# A nanobody against a Streptomyces sigma-70 region 4 domain protein

The target was a Streptomyces protein containing an RNA polymerase sigma factor 70 region 4 type 2 domain, and the binder was a 120-residue nanobody. All structures and binding effects described here came from computation, not experiment.

Target sequence: MHYQDRYLRYTRARVADAALSRRLVEAALGSVATNWTGILASHCPVAEAWDILGSVIAQAVRTRAVAGRCTNLYRSLPPLQADVVVLRHRLCLSDEQAADLLGVEESVITSQLRMAHRTILRRQQDSQAPEGAAT

Starting nanobody: QVQLQESGGGLVQAGGSLRLSCAASGSSLSLYAVGWYRQAPGKEREQVAGIDIWDDTYYADSVKGRFTISRDNDTVYLQMNSLKPEDTAVYYCAAGDWLQDADSDDFDYWGQGTQVTVSS

Here is the predicted structure of the unmutated complex.
């Protein structure tokens, strides 16, 4: 019931322009409506709808139809992990709220966030020690 | 242990432009919160711009509309336009934890600074 509002908040975090963000959400919801019967018959309609939103945003950013945000995050992490980082840390959604939005179990949120944190920290530590440095 | 290097400073006439660059030695700034600071002789150091991992930005009121912070892969830039003599200072790049805000005043790593001098 609160999915459209959260879709817009997420899209605003991924796309710089507010009007274009609304248009992307509308395009995603239109695609859900077009595929309604197949989505309702799927194992997890919420996860299917989320995949549609993600695809609409990714295509718009890739084709330069919109200016993207969080670009380095999505370049550095698998898409699910980057989504979890954005939802939990940028949008301050709870584990339950993020899980509900993505159509996954809360344990998936927790494990993906832990893996994302490990990857980010490792990336920040990569190649920091110069070769041959003496103590 | 991140070693930051600034470049692009120098002497420029008032109204001119400079572009400062910040890079980490042998590493990437792509997942750091990064800030630009400046310090003029006899004054306290002040933050002029910042960018976090969400690409949210911060600008001090004294530079809004004239300075632009950006990130291009591993390098962070400060484009400085319409420079004024009061912009004369040593400019420092600073970087911190990926969760720090763009306007953080507690960054962990600092560069040695690059001089910017704006002639009247």
């Amino acid at each position: 019931m609160h999915y459209q509002d959260r879709y817009l908040r997420y899209t605003r975090a991924r796309v710089a322009d507010a009007a274009l963000s609304r248009r992307l959400v509308e395009a995603a919801l239109g695609s859900v409506a077009t595929n309604w019967t197949g989505i309702l018959a799927s194992h997890c309609p919420v996860a299917e709808a989320w995949d549609i939103l993600g695809s609409v945003i990714a295509q718009a950013v890739r084709t330069r139809a919109v200016a993207g945000r969080c670009t380095n995050l999505y370049r550095s992490l698998p898409p699910l992990q980057a989504d979890v980082v954005v939802l939990r840390h940028r949008l301050c959604l709870s584990d339950e709220q993020a899980a509900d939005l993505l159509g996954v179990e809360e344990s998936v949120i927790t494990s993906q966030l832990r893996m994302a944190h490990r990857t980010i920290l490792r990336r920040q530590q990569d190649s920091q020690a110069p070769e041959g440095a003496a103590t | 242990q991140v070693q930051l290097q600034e470049s692009g400073g120098g002497l420029v006439q008032a109204g001119g432009s400079l572009r400062l660059s910040c890079a980490a030695s042998g590493s990437s700034l792509s997942l750091y919160a990064v800030g630009w600071y400046r310090q003029a002789p006899g004054k306290e150091r002040e933050q002029v711009a910042g960018i976090d991992i969400w690409d949210d930005t911060y600008y001090a009121d004294s530079v809004k509309g004239r300075f632009t912070i950006s990130r291009d892969n591993d390098t962070v830039y400060l484009q400085m336009n319409s420079l004024k003599p009061e912009d004369t200072a040593v400019y420092y790049c600073a970087a911190g934890d990926w969760l720090q805000d763009a306007d953080s005043d507690d960054f962990d790593y600092w560069g040695q600074g690059t001089q910017v001098t704006v002639s009247s």

The site on the target was largely helical, running from Thr71 to Ser76, Val85 to Arg90 and His117 to Gln124, with loops at Arg69–Cys70 and Gln125–Ser127. It mixed nonpolar side chains with amides and arginines. The nanobody's CDR1 lay between target Asn72 and Gln124, CDR2 reached target Cys70 and Arg90, and CDR3 met target His89 and Ile120.

Numbering is sequential along each chain, without an antibody scheme. All mutations were in the nanobody, and each design was built on and compared with the reference, the best design up to that point.

## The arginines facing CDR2 and CDR1

Asp56Tyr replaced a CDR2 carboxylate that formed salt bridges with target Arg69 and Arg90. The design ranked worse. The nanobody adopted a different pose, with Tyr56 against target Asn72 and Arg75. A neutral ring cannot form salt bridges, and their loss probably loosened the original placement.

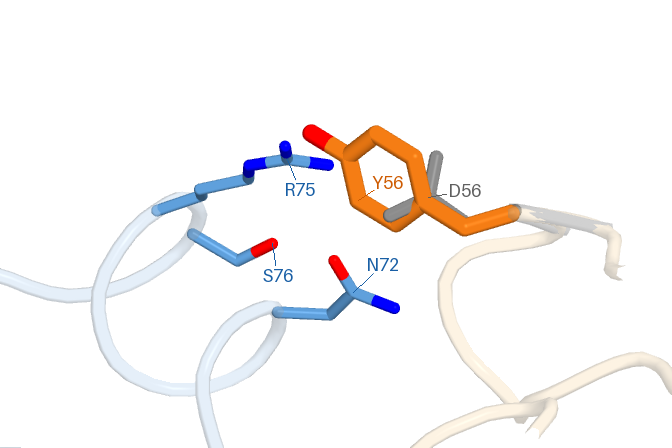
Asp56Tyr near target Asn72, Arg75 and Ser76, with the old binder overlaid on the new pose, the old side chain gray, the new one orange and target residues blue. Throughout, dashed lines are the polar contacts of just the one model drawn; the text goes by what most predictions agree on, which may be fewer bonds.

Ser27Asp/Tyr32Glu/Ile53Val/Asp55Tyr altered both loops. Ser27 had grazed target Arg123, Ser127 and Gln128, and Ile53 had grazed Cys70 and Leu73. Tyr32 had rested on target Gln124 and hydrogen-bonded to its backbone, while Asp55 had bonded to the Cys70 backbone. This combination ranked far worse. No reliable pose emerged, and the damage could not be assigned to any one mutation.

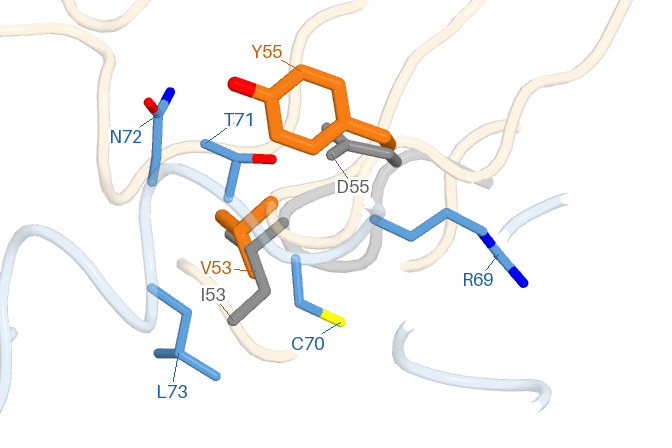
Asp55Tyr and Ile53Val, overlaid on the reference pose, beside target Arg69 through Leu73.

Ser30Glu changed a CDR1 residue that lay against target Asn72 and bonded to it through its own backbone. The design ranked better and became the reference. Glu30 kept those contacts and added a hydrogen bond to target Ser76 and a salt bridge with Arg123. Its length and charge apparently let it join two stretches of the site that serine could not span.

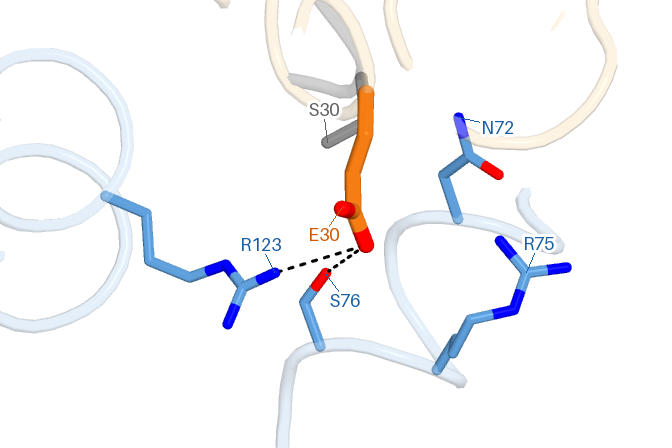
Ser30Glu with target Asn72, Arg75, Ser76 and Arg123.

Asp56Glu lengthened the acid paired with target Arg69 and Arg90 by one methylene. It was expected to reduce affinity. Glu56 lay against Arg90 and kept that salt bridge, but the one to Arg69 disappeared, as did the bond from binder Glu30 to target Ser76. Charge alone seemed insufficient, with the shorter aspartate better placed to engage both arginines.

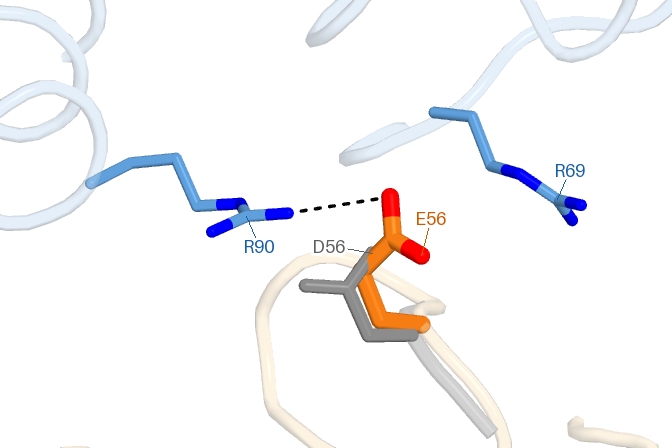
Asp56Glu with target Arg69 and Arg90.

## The Ile120 surface and the Gln124 edge

Trp98His substituted the CDR3 indole that covered target Val85, His89, His117 and Ile120. The design ranked far worse, and its placement on the target was uncertain. The smaller, more polar imidazole probably could not bury enough of this broad patch.

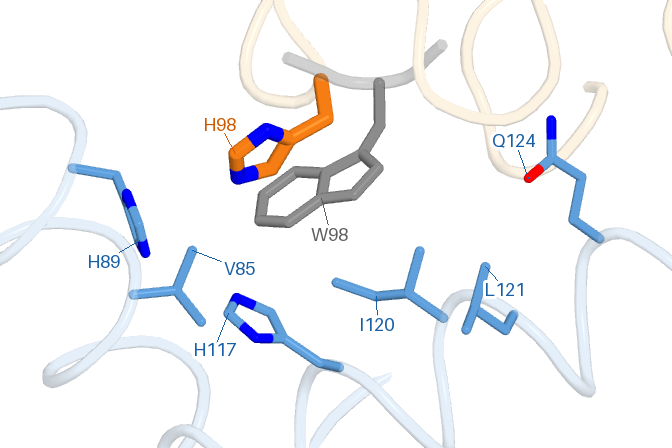
Trp98His with target Val85, His89, His117, Ile120, Leu121 and Gln124.

Tyr32Lys put a flexible cation in place of the ring that touched target Gln124 and bonded to its backbone. A reduction in affinity was expected. Lys32 preserved both interactions, so the contacts did not explain the result.

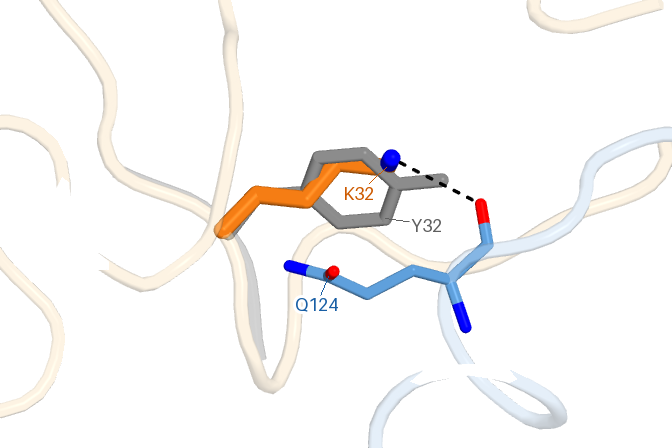
Tyr32Lys beside target Gln124.

Ser27Val/Leu31Phe/Ile53Val/Gln100Ala involved all three loops. Leu31 had nestled against target Ser76, Ile120 and Arg123, its backbone bonded to Gln124. Ser27 had brushed the target around Gln124, Ile53 had brushed Cys70 and Leu73, and Gln100 had no stable partner.

The design ranked better, and all four mutations were carried forward. Phe31 kept the leucine's contacts and also reached target Asn72 and Leu73, while Val27 settled against Gln124 and Gln125. Val53 and Ala100 made little or no contact, and binder Asp55 gained a bond to the target Thr71 backbone. Fuller packing by the phenyl ring was a plausible cause, although that mutation was never tested alone.

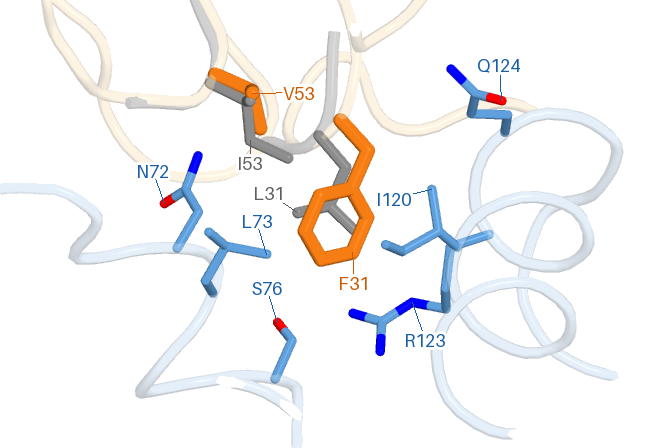
Leu31Phe and Ile53Val with target Asn72, Leu73, Ser76, Ile120, Arg123 and Gln124.

Tyr32Arg again replaced the ring beside target Gln124. This mutation was expected to enhance affinity and entered the reference. Arg32 touched Gln124 without a hydrogen bond of its own, but bonds formed from binder Ser28 and Asp97 to Gln124, and from the backbone of framework Asn73 to target Asn72. Since lysine had ranked worse, albeit in an earlier reference, positive charge alone was an unlikely explanation. Arginine may instead have helped its neighbours settle against the target.

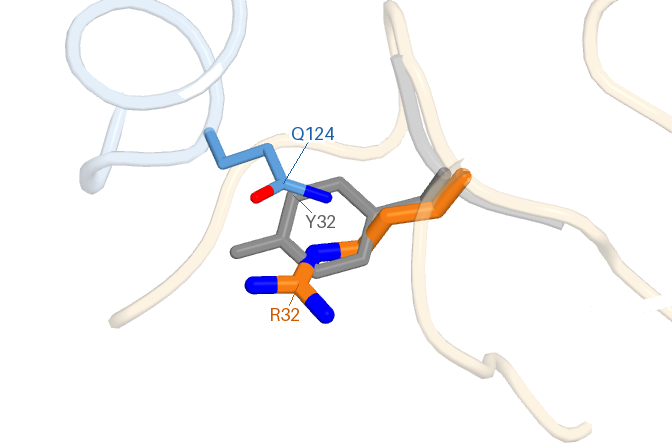
Tyr32Arg beside target Gln124.

## The centre of CDR1 and the Cys70–Thr71 backbone

Phe31Lys introduced a charge where the ring sat among target Asn72, Leu73, Ser76, Ile120 and Arg123. The design ranked far worse. In the altered pose, Lys31 only skimmed target Gln124. A partly nonpolar surface bordered by an arginine was probably a poor place to bury a cation.

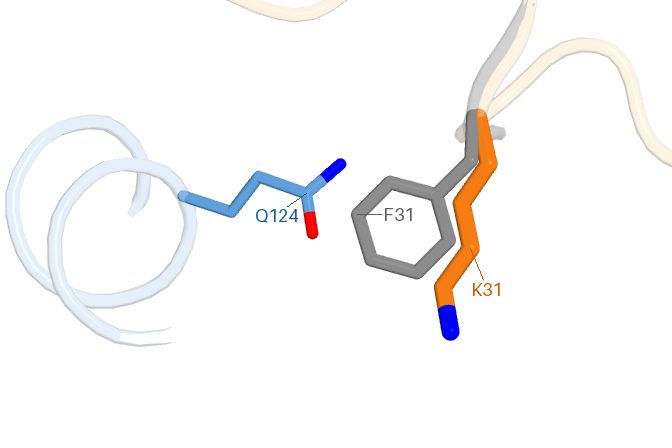
Phe31Lys near target Gln124, with the old binder overlaid on the new pose.

Asp55His exchanged a residue that leaned on target Arg69 and hydrogen-bonded to the Cys70 and Thr71 backbone and the Thr71 side chain. A large reduction in affinity was expected, and the complex could not be modelled with confidence. A compact carboxylate accepts hydrogen bonds readily near the start of a helix, and the bulkier, largely neutral histidine probably could not reproduce that geometry.

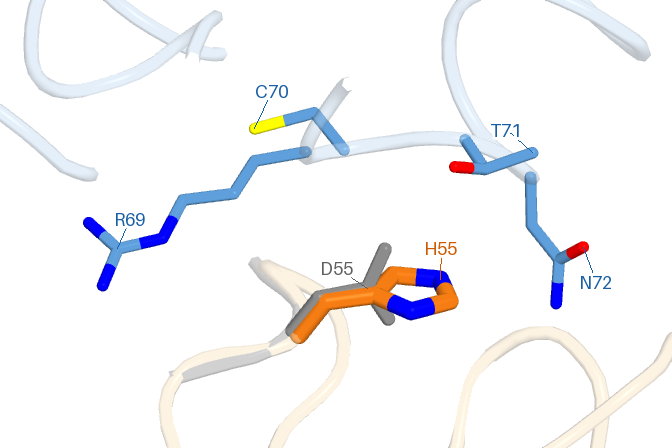
Asp55His, overlaid on the reference pose, with target Arg69, Cys70, Thr71 and Asn72.

## The polar network around Asn72 and Gln124

Val27Ser/Glu30Asp/Arg32Tyr/Asp52Asn restored two starting residues and changed two acids. Val27 had lightly touched target Gln124 through Ser127, Glu30 had linked Asn72, Ser76 and Arg123, and Arg32 had rested on Gln124. Asp52 had no steady contact.

The design ranked worse. Asp30 kept the Arg123 salt bridge and its backbone bond to Asn72, but no longer bonded to Ser76. Binder Ser28 and Asp97 lost their bonds to target Gln124, and Phe31 left Asn72, which framework Arg71 now touched. A shorter acid and the removal of Arg32 may both have contributed.

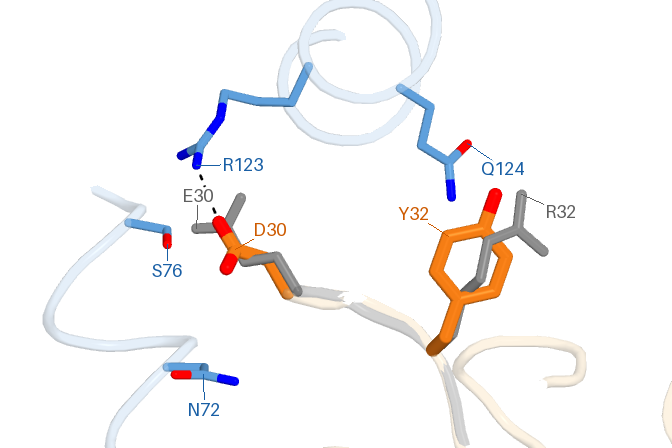
Glu30Asp and Arg32Tyr with target Asn72, Ser76, Arg123 and Gln124.

Ser28Asn/Glu30Asn/Asp97Ser/Leu99Arg changed the two residues whose bonds to target Gln124 had appeared with Arg32, the glutamate reaching Ser76 and Arg123, and a leucine lying on His89. The design ranked far worse.

Asn28 retained the backbone bond, but Asn30 and Ser97 made only glancing contacts and Arg99 made no stable ones. The pose shifted, costing binder Asp55 its Arg69 contact and a bond to Thr71, and framework Asn73 its bond to target Asn72. Removing two acids and adding a cation probably suited this arginine-rich site poorly, though no single cause was isolated.

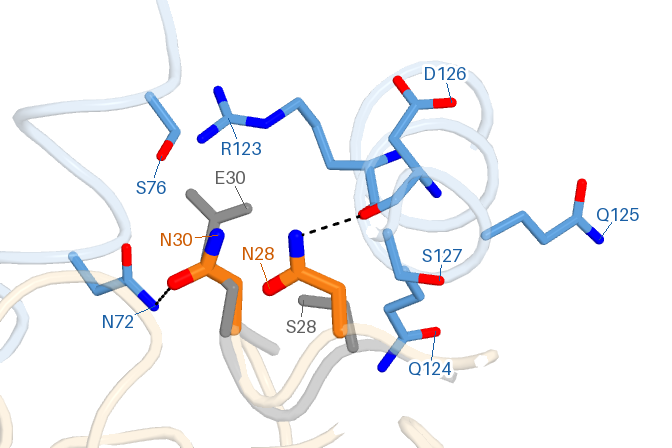
Ser28Asn and Glu30Asn with target Asn72, Ser76 and Arg123 through Ser127.

Phe31Val/Val53Leu/Asp56Asn/Asp97Gly altered the ring between target Leu73 and Ile120, a valine grazing Cys70 and Leu73, the partner of Arg69 and Arg90, and an acid bonded to Gln124. Affinity was expected to fall sharply. The prediction gave no dependable pose, perhaps because nonpolar packing and charge pairing were weakened together.

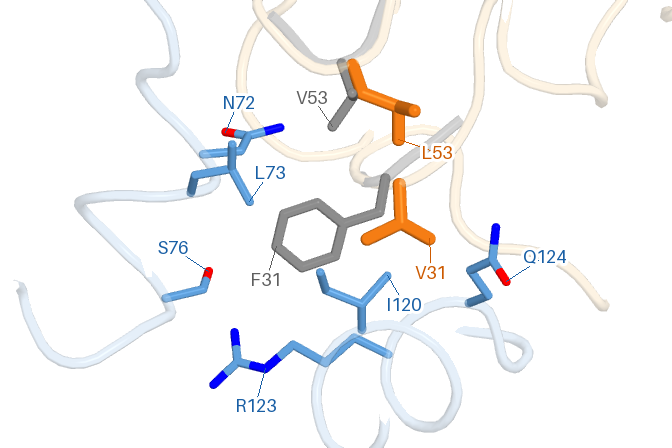
Phe31Val and Val53Leu, overlaid on the reference pose, with target Asn72, Leu73, Ser76, Ile120, Arg123 and Gln124.

Ser28Pro changed a residue that touched target Gln124 and shared a backbone-to-backbone hydrogen bond with it. The design ranked worse. Pro28 lay against target Arg123 instead, and the backbone bond from Phe31 to Gln124 also vanished, although Val53 gained contact with target Leu73. Proline lacks an amide hydrogen and restricts the main chain, either of which could have disturbed this pairing.

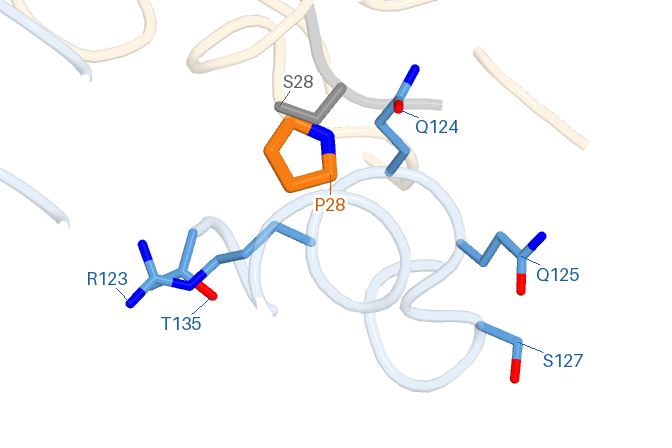
Ser28Pro with target Arg123, Gln124, Gln125, Ser127 and Thr135.

## The surfaces on either side of Leu73

Trp54Glu replaced the CDR2 indole that lay among target Cys70, Leu73, Val85, Val86, His89 and Arg90, with its backbone bonded to that of Cys70. This design ranked far worse and had no well-defined pose. Despite the nearby arginine, the pocket was mostly nonpolar, and glutamate probably left it underfilled while being costly to desolvate.

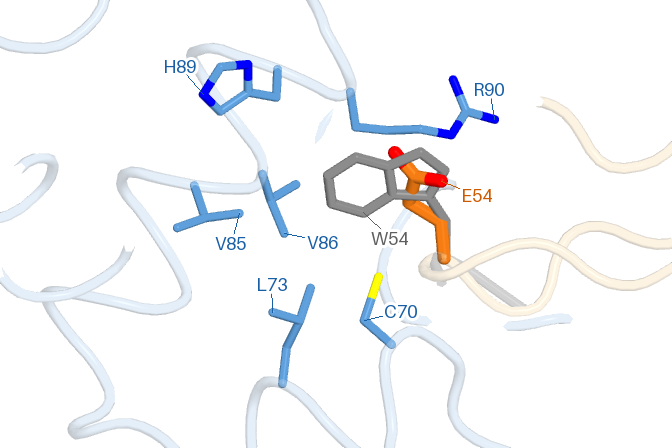
Trp54Glu, overlaid on the reference pose, with target Cys70, Leu73, Val85, Val86, His89 and Arg90.

Phe31Ala trimmed the ring spanning target Leu73 and Ile120 to a methyl group. It was expected to reduce affinity greatly. The nanobody took another pose, in which Ala31 merely brushed target Ile120 and Gln124. Together with the lysine result, this suggested a need for bulk as well as nonpolar character.

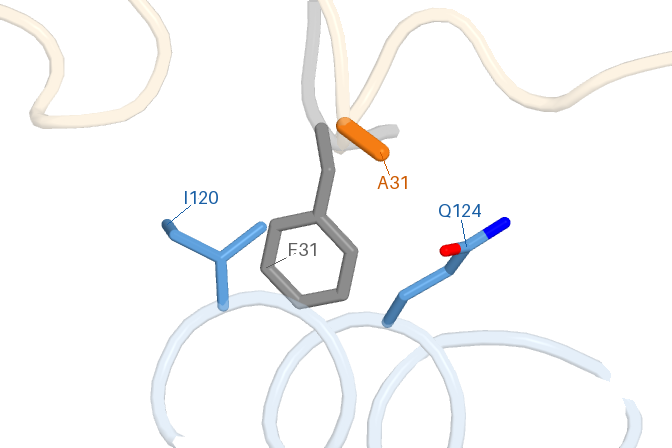
Phe31Ala near target Ile120 and Gln124, with the old binder overlaid on the new pose.

Gly26Ser/Phe31Gly/Arg32Gly/Asp56Glu changed a glycine grazing target Asp126, the same central ring, the arginine on Gln124 and the aspartate pairing with Arg69 and Arg90. The design ranked far worse. In a different pose, Gly31 just reached target Gln124, Glu56 just reached Asn72, and the other two had no steady partners. Adjacent glycines probably left CDR1 smaller and more flexible, and Asp56Glu had already ranked worse alone.

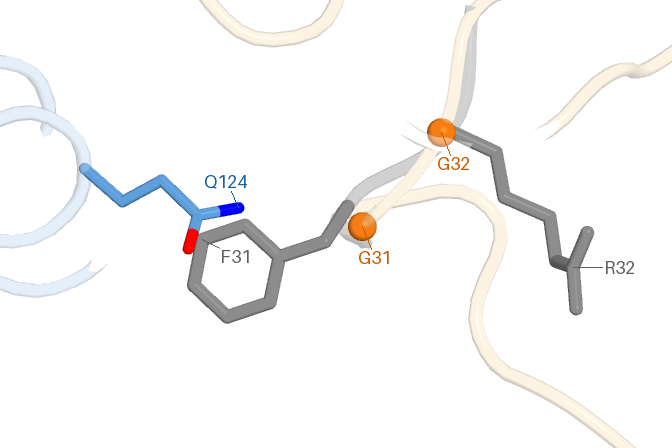
Phe31Gly and Arg32Gly near target Gln124, with the old binder overlaid on the new pose.

Gly26Trp/Phe31Val/Asp55Val/Asp56Ser replaced that peripheral glycine, the central ring and both aspartates that engaged target Arg69 through Thr71 and Arg90. A large loss of affinity was expected. The nanobody moved, leaving Trp26 without stable contact, Val31 skimming target Leu121 and Gln124, Val55 against Ser127 and Ser56 bonded to Asn72. These new contacts apparently could not compensate for the combined losses in CDR1 and CDR2.

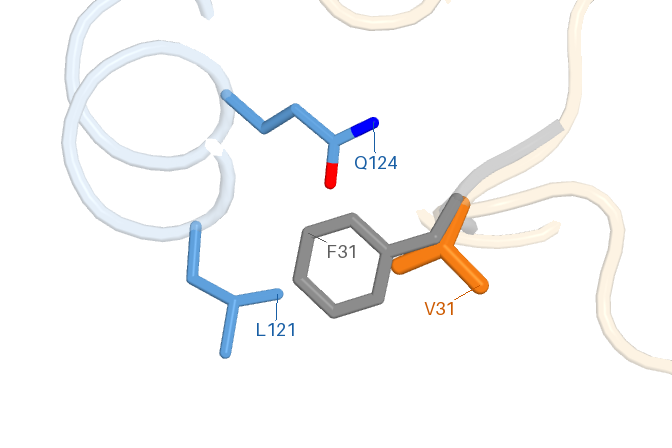
Phe31Val near target Leu121 and Gln124, with the old binder overlaid on the new pose.

## The complex and its requirements

The best design was the reference established by Tyr32Arg, carrying Ser27Val/Ser30Glu/Leu31Phe/Tyr32Arg/Ile53Val/Gln100Ala. It ranked far better than the starting nanobody, and its interface was predicted with confidence.

Final nanobody: QVQLQESGGGLVQAGGSLRLSCAASGVSLEFRAVGWYRQAPGKEREQVAGIDVWDDTYYADSVKGRFTISRDNDTVYLQMNSLKPEDTAVYYCAAGDWLADADSDDFDYWGQGTQVTVSS

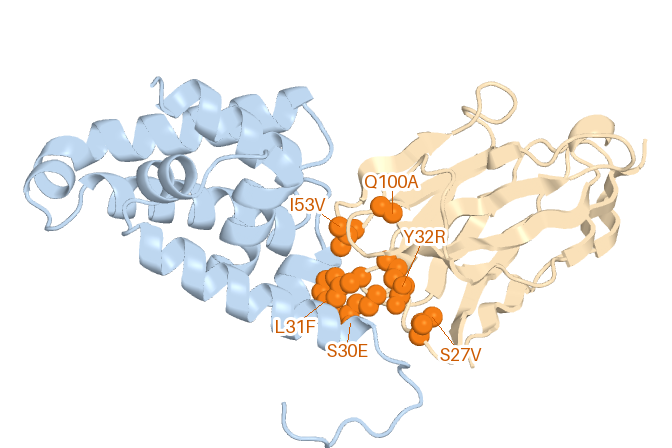
The whole final complex, with the target pale blue, the binder pale orange and side chains that differ from the start as orange spheres.

The predictions favored large nonpolar side chains at the core of the interface. Binder Phe31 lay between target Leu73 and Ile120, Trp54 filled the pocket around Val85 and Val86, and Trp98 covered His117 and Ile120, with Leu99 alongside on His89.

Around this core, they favored acids of particular lengths: glutamate at binder position 30 for target Ser76 and Arg123, aspartate at 55 for Cys70 and Thr71, and aspartate at 56 for Arg69 and Arg90. Arginine was preferred at binder position 32, where it accompanied hydrogen bonds from Ser28 and Asp97 to target Gln124. The separate contributions of Val27, Val53 and Ala100 remained unknown.

The changes to avoid, according to these predictions, were small or charged replacements for the core aromatics, lysine at 32, proline at 28, and neutralizing or lengthening the aspartates that faced the target's Arg69 loop.